The binder covers a surface of tRNA(adenine(34)) deaminase from Actinomycetes formed by the N-terminal helix, a nearby loop and strand, and a helix toward the C-terminus. Acidic side chains are plentiful there, mixed with hydrophobic ones and a few arginines.

Target sequence: MEPYDAVGLALSVADEGLAAGEMPIGAVVFDDEQILGRAHTQEKALGRRIVHADLLAMQQADEALGFTRPNGILTLAVNLEPCLMCMGAAITLGVRRVWFALPSPNDGAAALVESWLPPQELPYFAKPREIRGGIRSGEARAQFAAYAAGDGPAGMRAWAGGLASM

Starting design, a 72-residue minibinder: QKLLITKRDLKFLERYVAKNAEFVVKAIIARAKRVAANGVDDDDDDDVSTEMSAKELKALAKKIVKEKKKKQ

Structure prediction before any mutation:
Amino acid sequence: MEPYDAVGLALSVADEGLAAGEMPIGAVVFDDEQILGRAHTQEKALGRRIVHADLLAMQQADEALGFTRPNGILTLAVNLEPCLMCMGAAITLGVRRVWFALPSPNDGAAALVESWLPPQELPYFAKPREIRGGIRSGEARAQFAAYAAGDGPAGMRAWAGGLASM
Amino acid sequence: QKLLITKRDLKFLERYVAKNAEFVVKAIIARAKRVAANGVDDDDDDDVSTEMSAKELKALAKKIVKEKKKKQ
């Protein structure tokens, strides 16, 4: 799947989150052609902090795979740069590609993981070989601008507004 | 309501709809609506190939899936 189309799927999932009153962050996990997980933020719905879109999508893929190897290259696509927690999950799951739209200056961890030197290269515990941002970022900014203009909590709207204005 | 469907949209549909039909169609509709509402897309210069409703796009997706099954 091409990066443009993969991030397009994540943007569509983020639209569903926005319609549900959540921060518009959406993620998909796939093995070349098959979607194994898709989720948007559910922090408001579930009342939990350790509930990120990309983490939920990777948990779904993990359940679908069990301890089997993926049929292709396991890829995470997300409309916002993954945080350190979610990049750690990507490493653990064996995600080989991380594609994202908008950088996250406060908590994005793509550069940190890209510079990380693991003590050993293992097939099942290796950093992603491709980490790429800036894919369809204007569409992601529009989603955060829509959240900022909505009726969510003031602090969350301000945070989304900061992302929209980059 | 008519969606402006690009050549890239049709290529994406053809290639991935057999395994991911609901999600591929949703992503194309969402892209078309965002461009219509905001004019924001990193590939705004893509040629529009056709206009169709969401219902017509879903029907096209079903036709492609059926045609691919005949070739298997």

All structures and effects on binding described here are inferred by computation, and none has been measured. Each variant is made from the best design so far, called the reference, and compared with it. Replacements are always in the binder.

## Variant 1: Lys19Asn/Arg31Phe

Lys19Asn/Arg31Phe removes two positive charges from the binder's first helix. The starting design cannot be placed reliably on the target, so neither old residue has known partners. The pair is predicted to be deleterious. The variant's placement is also uncertain, leaving no contacts to explain the result.

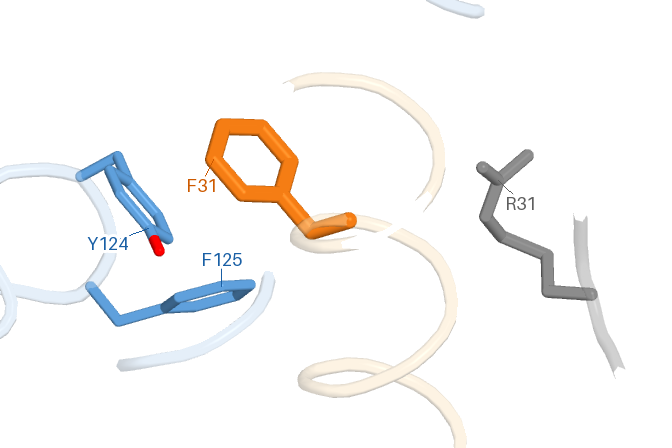
Arg31Phe, with the old binder laid onto the new pose, shows the old side chain in gray, the new one in orange, and target Tyr124 and Phe125 in blue. Only one of the repeated predictions is pictured each time, with dashes for its possible hydrogen bonds; a bond that most other predictions lack is treated as absent in the text.

## Variant 2: Tyr16Phe/Val40Asp

Tyr16Phe takes a hydroxyl off the first helix, and Val40Asp adds an acid to the following loop, again at positions with no assignable contacts. By the model, this variant is less likely to bind than the starting design. It finds no dependable orientation either, so the cause stays open.

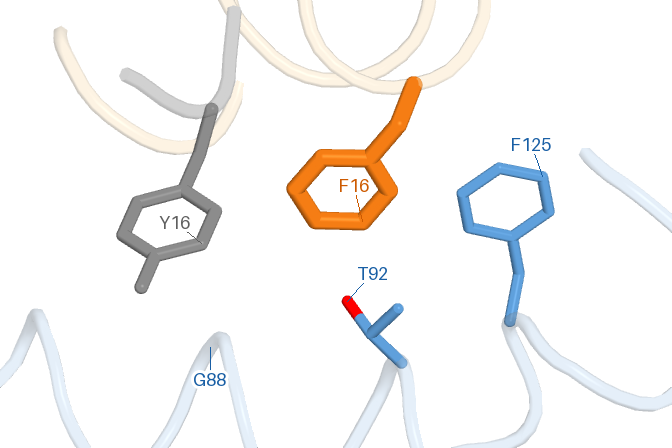
Tyr16Phe is shown near target Gly88, Thr92 and Phe125, with the old binder laid onto the new pose.

## Variant 3: Arg15Ala/Asp43Ile

Arg15Ala/Asp43Ile exchanges two charged residues with unknown partners, one in the first helix and one in the loop, for nonpolar ones. The predicted effect is deleterious, and the starting design remains the reference. The complex is still too uncertain to suggest why.

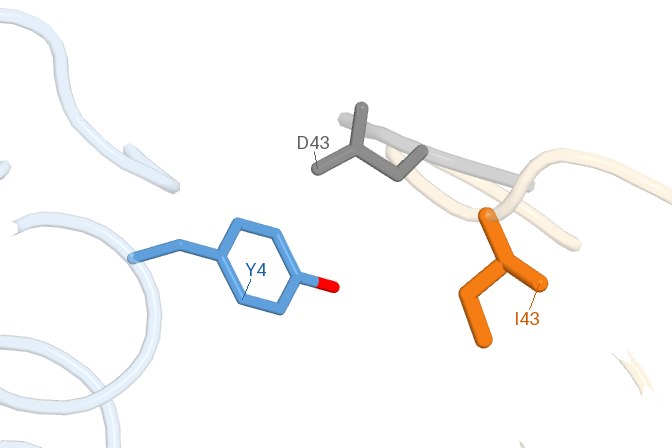
Asp43Ile is shown with target Tyr4.

## Variant 4: Asn38Thr

Asn38Thr puts a branched, less polar side chain at the end of the first helix, where the asparagine has no established contact. The model finds this variant far more likely to bind, and it becomes the reference.

The binder now takes a defined position, with Thr38 against target Ala142. Threonine's methyl group plausibly suits that small nonpolar spot better than an amide does, though so modest a contact may not explain the whole gain.

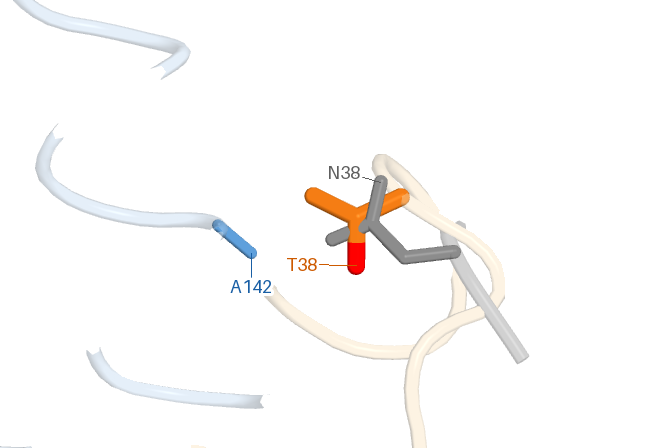
Asn38Thr is shown beside target Ala142.

## Variant 5: Phe23Asp/Ser49Val

Phe23Asp replaces a first-helix ring that rests on target Ile35 and Arg38. Ser49Val alters a strand residue with no lasting target contact. Together they are predicted to be beneficial, and both are carried forward.

Asp23 keeps the ring's neighbours and adds a salt bridge to target Arg38, while Val49 stays off the interface. Elsewhere, binder Lys26 gains a salt bridge to target Glu16, and target Asp5 loses its salt bridge with binder Arg8 and its packing with binder Tyr16. Charge pairing at position 23 is the likeliest benefit, but the two replacements are not tested apart.

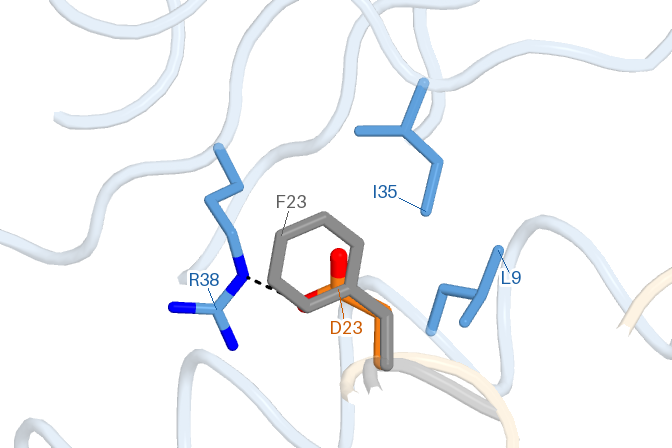
Phe23Asp is shown with target Leu9, Ile35 and Arg38.

## Variant 6: Arg15Lys/Asp23Leu

Arg15Lys changes a residue that only grazes target Glu2, and Asp23Leu removes the acid lying against target Ile35 and Arg38. The variant is less likely to bind, by the model, and is set aside.

Lys15 has no regular partner. Leu23 touches target Leu9 as well as Ile35 and Arg38 but cannot form the salt bridge, and binder Asp42 loses contact with target Glu139. The extra hydrophobic contact apparently fails to repay these losses.

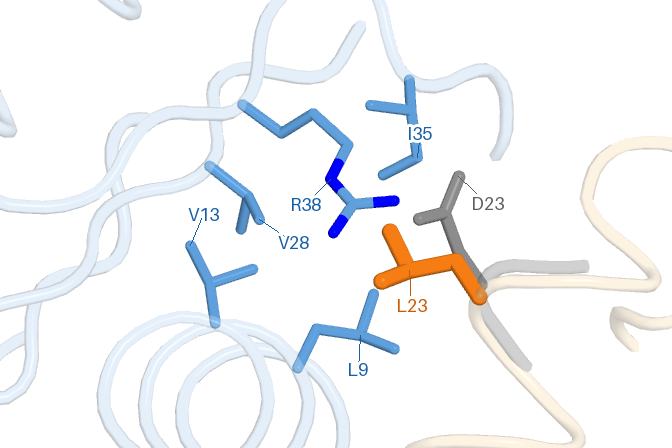
Asp23Leu is shown among target Leu9, Val13, Val28, Ile35 and Arg38.

## Variant 7: Arg8Tyr

Arg8Tyr places an aromatic ring early in the first helix, where arginine lies against target Tyr4. It is predicted to be strongly deleterious, and the binder no longer docks reliably. A flexible, positive side chain may suit this acidic end of the target helix better than a rigid, neutral ring.

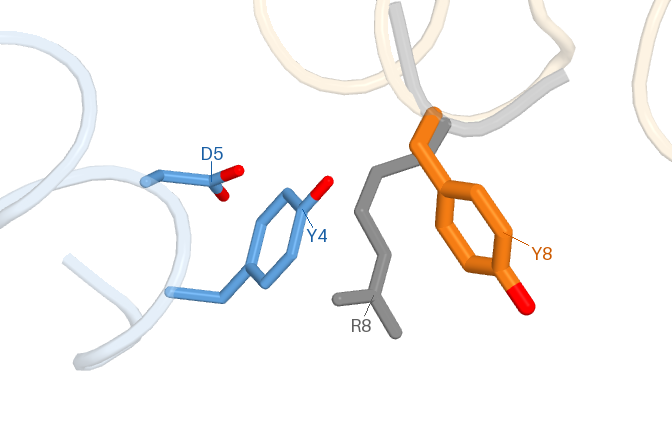
Arg8Tyr is shown near target Tyr4 and Asp5, with the variant laid onto the earlier design's pose.

## Variant 8: Ala27Val

Ala27Val enlarges a first-helix residue that sits on target Leu9. Binding becomes far less likely, by the model, and no trustworthy placement remains. The two helices probably approach too closely here for valine's extra methyl groups. Valine also favors helices less than alanine does, which may add to the cost.

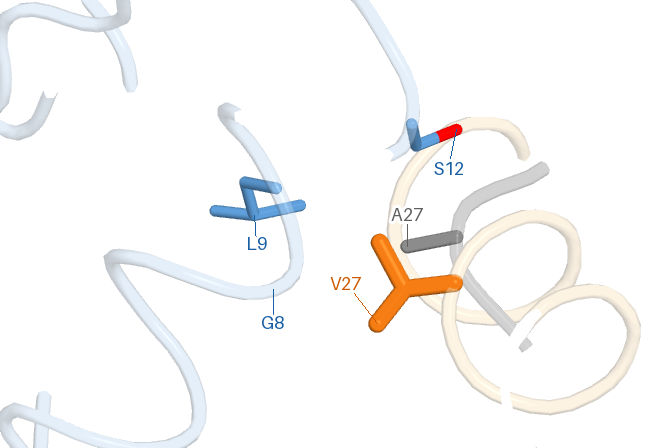
Ala27Val is shown with target Gly8, Leu9 and Ser12.

## Variant 9: Lys19Glu/Ala30Val

Both replacements fall in the first helix: Lys19Glu reverses a charge paired with target Glu33, and Ala30Val adds bulk against target Ser12. The prediction is a strongly deleterious effect.

Glu19 merely brushes target Glu33 and Gln34, with the salt bridge gone, while Val30 still meets Ser12. Binder Asp42 leaves target Glu139, and binder Arg34 moves away from the like charge of target Arg136. Repulsion between Glu19 and target Glu33 is a reasonable explanation, although crowding by the valine could contribute.

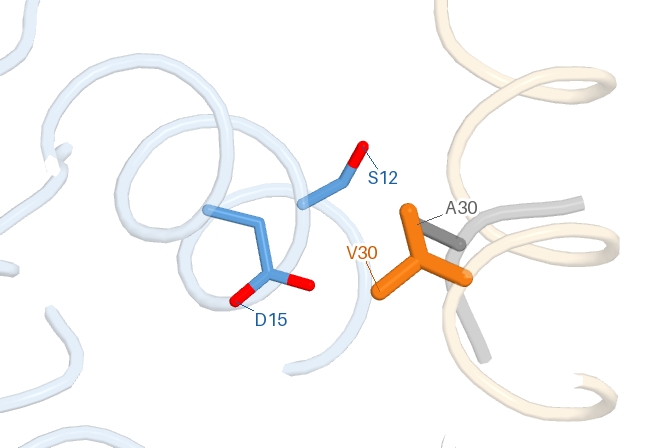
Ala30Val is shown with target Ser12 and Asp15.

## Variant 10: Ala18Leu/Ala30Ser

Ala18Leu/Ala30Ser changes two alanines in the first helix, the former clear of the target and the latter touching target Ser12. This variant is more likely to bind, by the model, and takes over as the reference.

Ser30 retains the Ser12 contact and adds a hydrogen bond to target Asp15. Binder Asn20 now reaches target Gln34, and binder Arg34 reaches target Gln143. Serine seems to supply a useful hydroxyl with little added bulk. Leu18 makes no persistent contact, but an indirect contribution from it cannot be excluded.

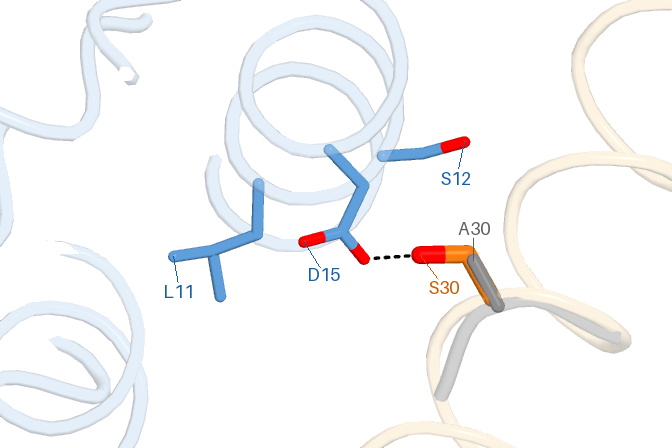
Ala30Ser is shown with target Leu11, Ser12 and Asp15.

## Variant 11: Lys7Arg/Lys70Ala

Lys7Arg keeps a positive charge in the first helix, while Lys70Ala removes one from the second. Neither lysine engages the target. The pair is predicted to be neutral and is not retained. The new residues also lie outside the interface, which probably accounts for the result.

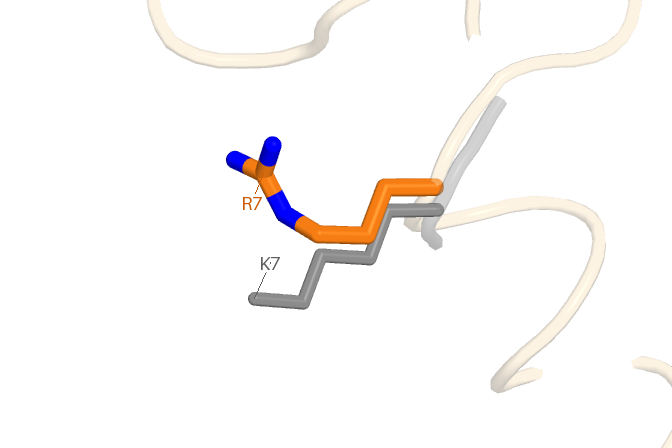
Lys7Arg is shown with no target residue close enough to draw.

## Variant 12: Lys70Ala

Lys70Ala now appears alone, trimming the same second-helix lysine, which has no target partner. The modelled likelihood of binding is about unchanged, and the reference stands. Ala70 finds no partner either, and comparison with the previous variant suggests that Lys7Arg also has little effect.

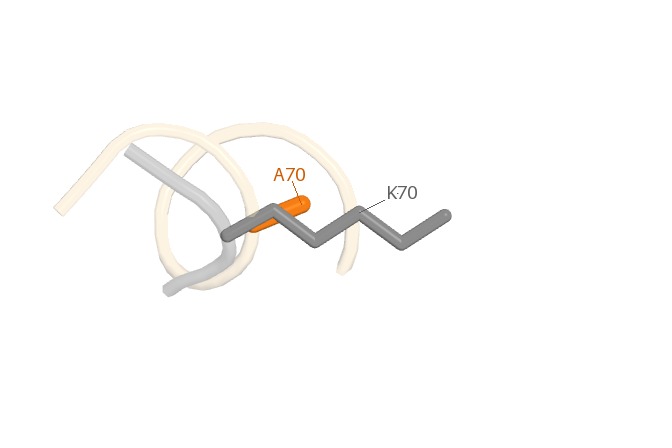
Lys70Ala is shown, with no target residue in drawing range.

## Variant 13: Lys66Ala

Lys66Ala shortens another second-helix lysine that lacks sustained contact with the target. Its predicted effect is neutral, so the lysine stays. The alanine is likewise out of contact, consistent with this part of the helix contributing little to recognition.

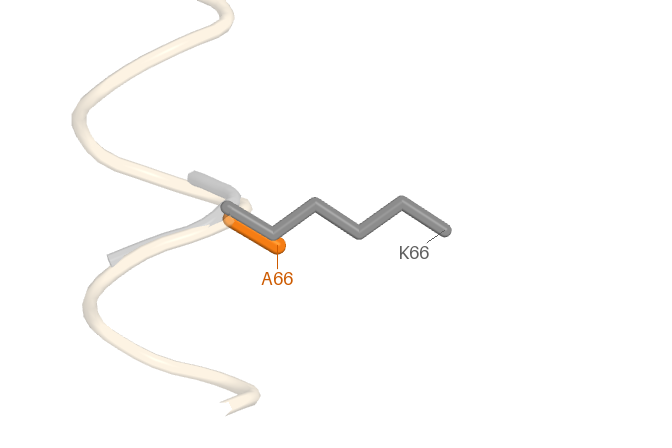
Lys66Ala is shown without target residues, as none lies near enough.

## Variant 14: Asp43Asn

Asp43Asn removes the charge from a loop residue that leans on target Tyr4. By the model, the variant is about as likely to bind as the reference, which is kept. Asn43 makes the same contact, suggesting that it depends more on shape than on charge.

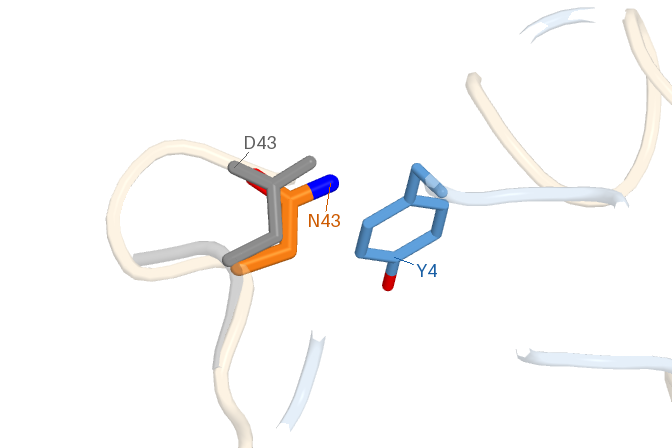
Asp43Asn is shown beside target Tyr4.

## Variant 15: Phe12Ile/Ser30Thr

In the first helix, Phe12Ile removes a ring lying over target Asp5 and Leu9. Ser30Thr adds a methyl group to the residue that touches target Ser12 and hydrogen-bonds to Asp15. The combination is predicted to be strongly deleterious.

The binder's position becomes uncertain. Isoleucine may cover the ring's patch poorly, and threonine may be too bulky despite its hydroxyl. Both variants with a branched residue at position 30 fare badly in the model, but each carries a second replacement that could be responsible.

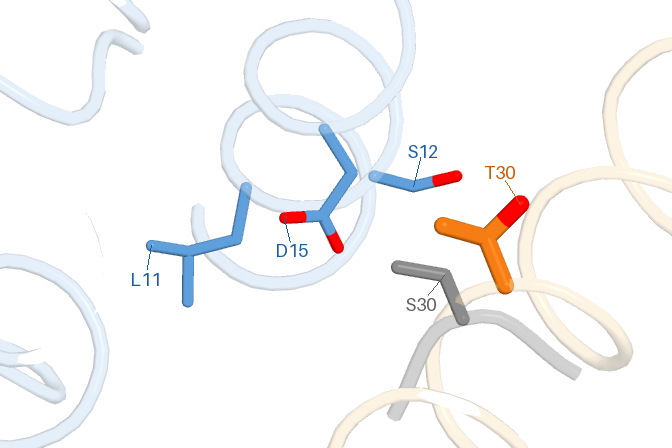
Ser30Thr is shown with target Leu11, Ser12 and Asp15.

## Variant 16: Ala21Lys/Glu22Asp

Ala21Lys/Glu22Asp adds a positive charge and shortens an acid at adjacent first-helix positions, neither in regular contact with the target. The prediction is neutral, and neither is adopted. Both new side chains stay clear of the target, so even this helix appears tolerant away from its contact face.

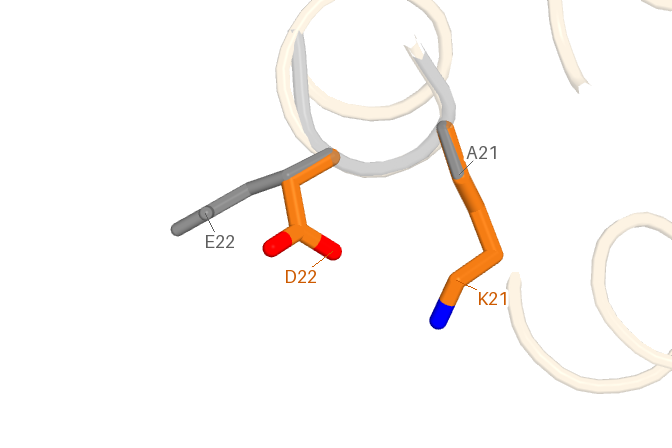
Ala21Lys/Glu22Asp is shown with no target residue near enough to include.

## Variant 17: Asp23Ile

Asp23Ile substitutes a hydrophobic side chain for the acid that touches target Ile35 and forms a salt bridge with Arg38. It is predicted to be deleterious.

Ile23 nestles against target Leu9, Ile35 and Arg38, but the salt bridge disappears, and binder Asn20 loses its packing with target Gln34 and Ile35. This single replacement supports what the phenylalanine and leucine comparisons suggest: pairing with target Arg38 is probably worth more here than added nonpolar contact.

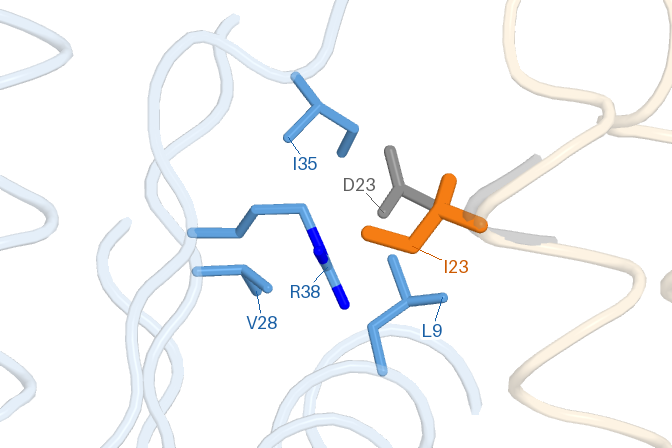
Asp23Ile is shown among target Leu9, Val28, Ile35 and Arg38.

## Variant 18: Phe12Lys/Val40Tyr

Phe12Lys puts a charge in place of the ring on target Asp5 and Leu9, and Val40Tyr enlarges a loop residue resting on target Gly138 and Glu139. The model makes this variant far less likely to bind.

No reliable arrangement of the complex emerges. Lost cover over target Leu9 or crowding near Gly138 could each be the cause. Both variants lacking Phe12 lose their placement, though neither isolates that change.

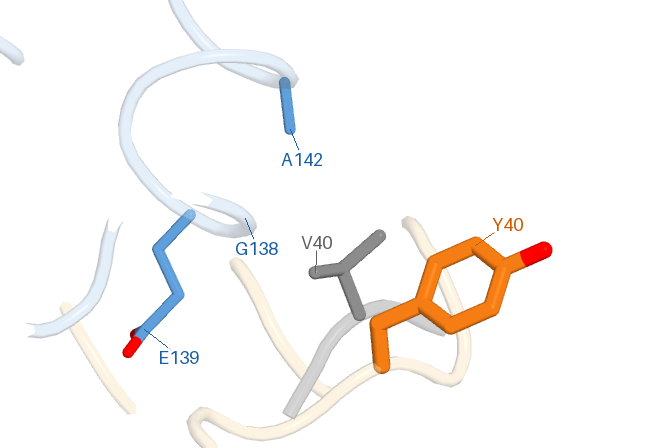
Val40Tyr is shown near target Gly138, Glu139 and Ala142, with the variant laid onto the earlier design's pose.

## Variant 19: Arg31Glu

Arg31Glu reverses the charge of a first-helix residue that makes only glancing contact with target Tyr4, Arg136 and Glu139. It is predicted to be strongly deleterious, leaving the binder without a settled position.

Such light contacts hardly explain so large a loss. The cause may be electrostatic, since the new acid would lie near target Asp15 and Glu139, where the binder already brings an acidic loop.

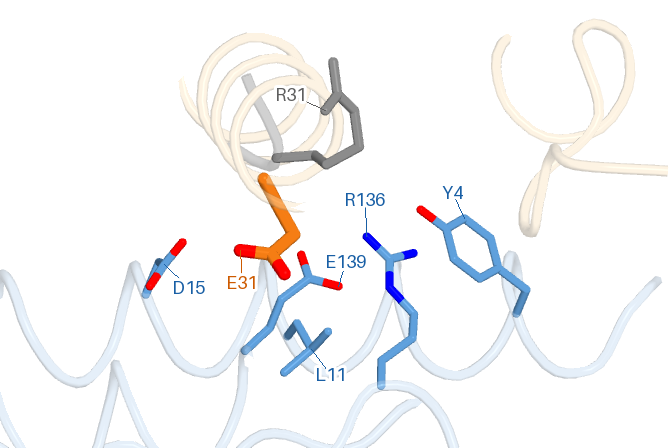
Arg31Glu is shown near target Tyr4, Leu11, Asp15, Arg136 and Glu139, with the variant laid onto the earlier design's pose.

## The final design and what the target wants

The best design overall is variant 10, which carries Ala18Leu/Phe23Asp/Ala30Ser/Asn38Thr/Ser49Val. By the model, it is far more likely to bind than the starting design, and its interface is predicted with confidence.

Final sequence: QKLLITKRDLKFLERYVLKNAEDVVKAIISRAKRVAATGVDDDDDDDVVTEMSAKELKALAKKIVKEKKKKQ

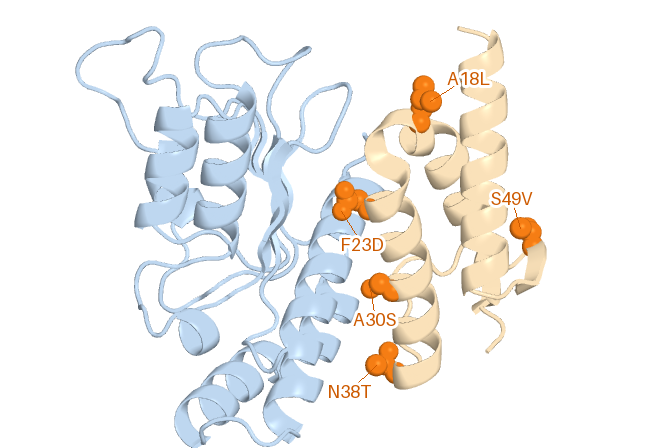
The whole final complex is shown with the target in pale blue, the binder in pale orange, and side chains that differ from the start as orange spheres.

The predictions favor a long binder helix whose charges complement the target's. Binder Asp23 pairs with target Arg38, while binder Lys19 pairs with target Glu33, Lys26 with target Glu16, and Arg34 with target Asp15 and Glu139. Arginine is favored over tyrosine at binder position 8 and over glutamate at 31. Binder Tyr16, Asn20 and Asp42 add hydrogen bonds to the target backbone, although no variant tests them individually.

Where the binder crosses the target's N-terminal helix, the model prefers small side chains: alanine at 27 against target Leu9, and probably serine at 30, within reach of target Asp15. Threonine at 38, against target Ala142, brings the largest predicted gain. On weaker evidence from paired replacements, the predictions also favor keeping an aromatic ring at binder position 12 and a compact nonpolar residue at 40.

The changes to avoid, by the model, are hydrophobic residues at binder position 23, branched bulk at 27 and possibly 30, and acids at 31 and probably 19. The replacements tried away from the interface, at binder positions 7, 21, 22, 66 and 70, are predicted to be tolerated but bring no gain.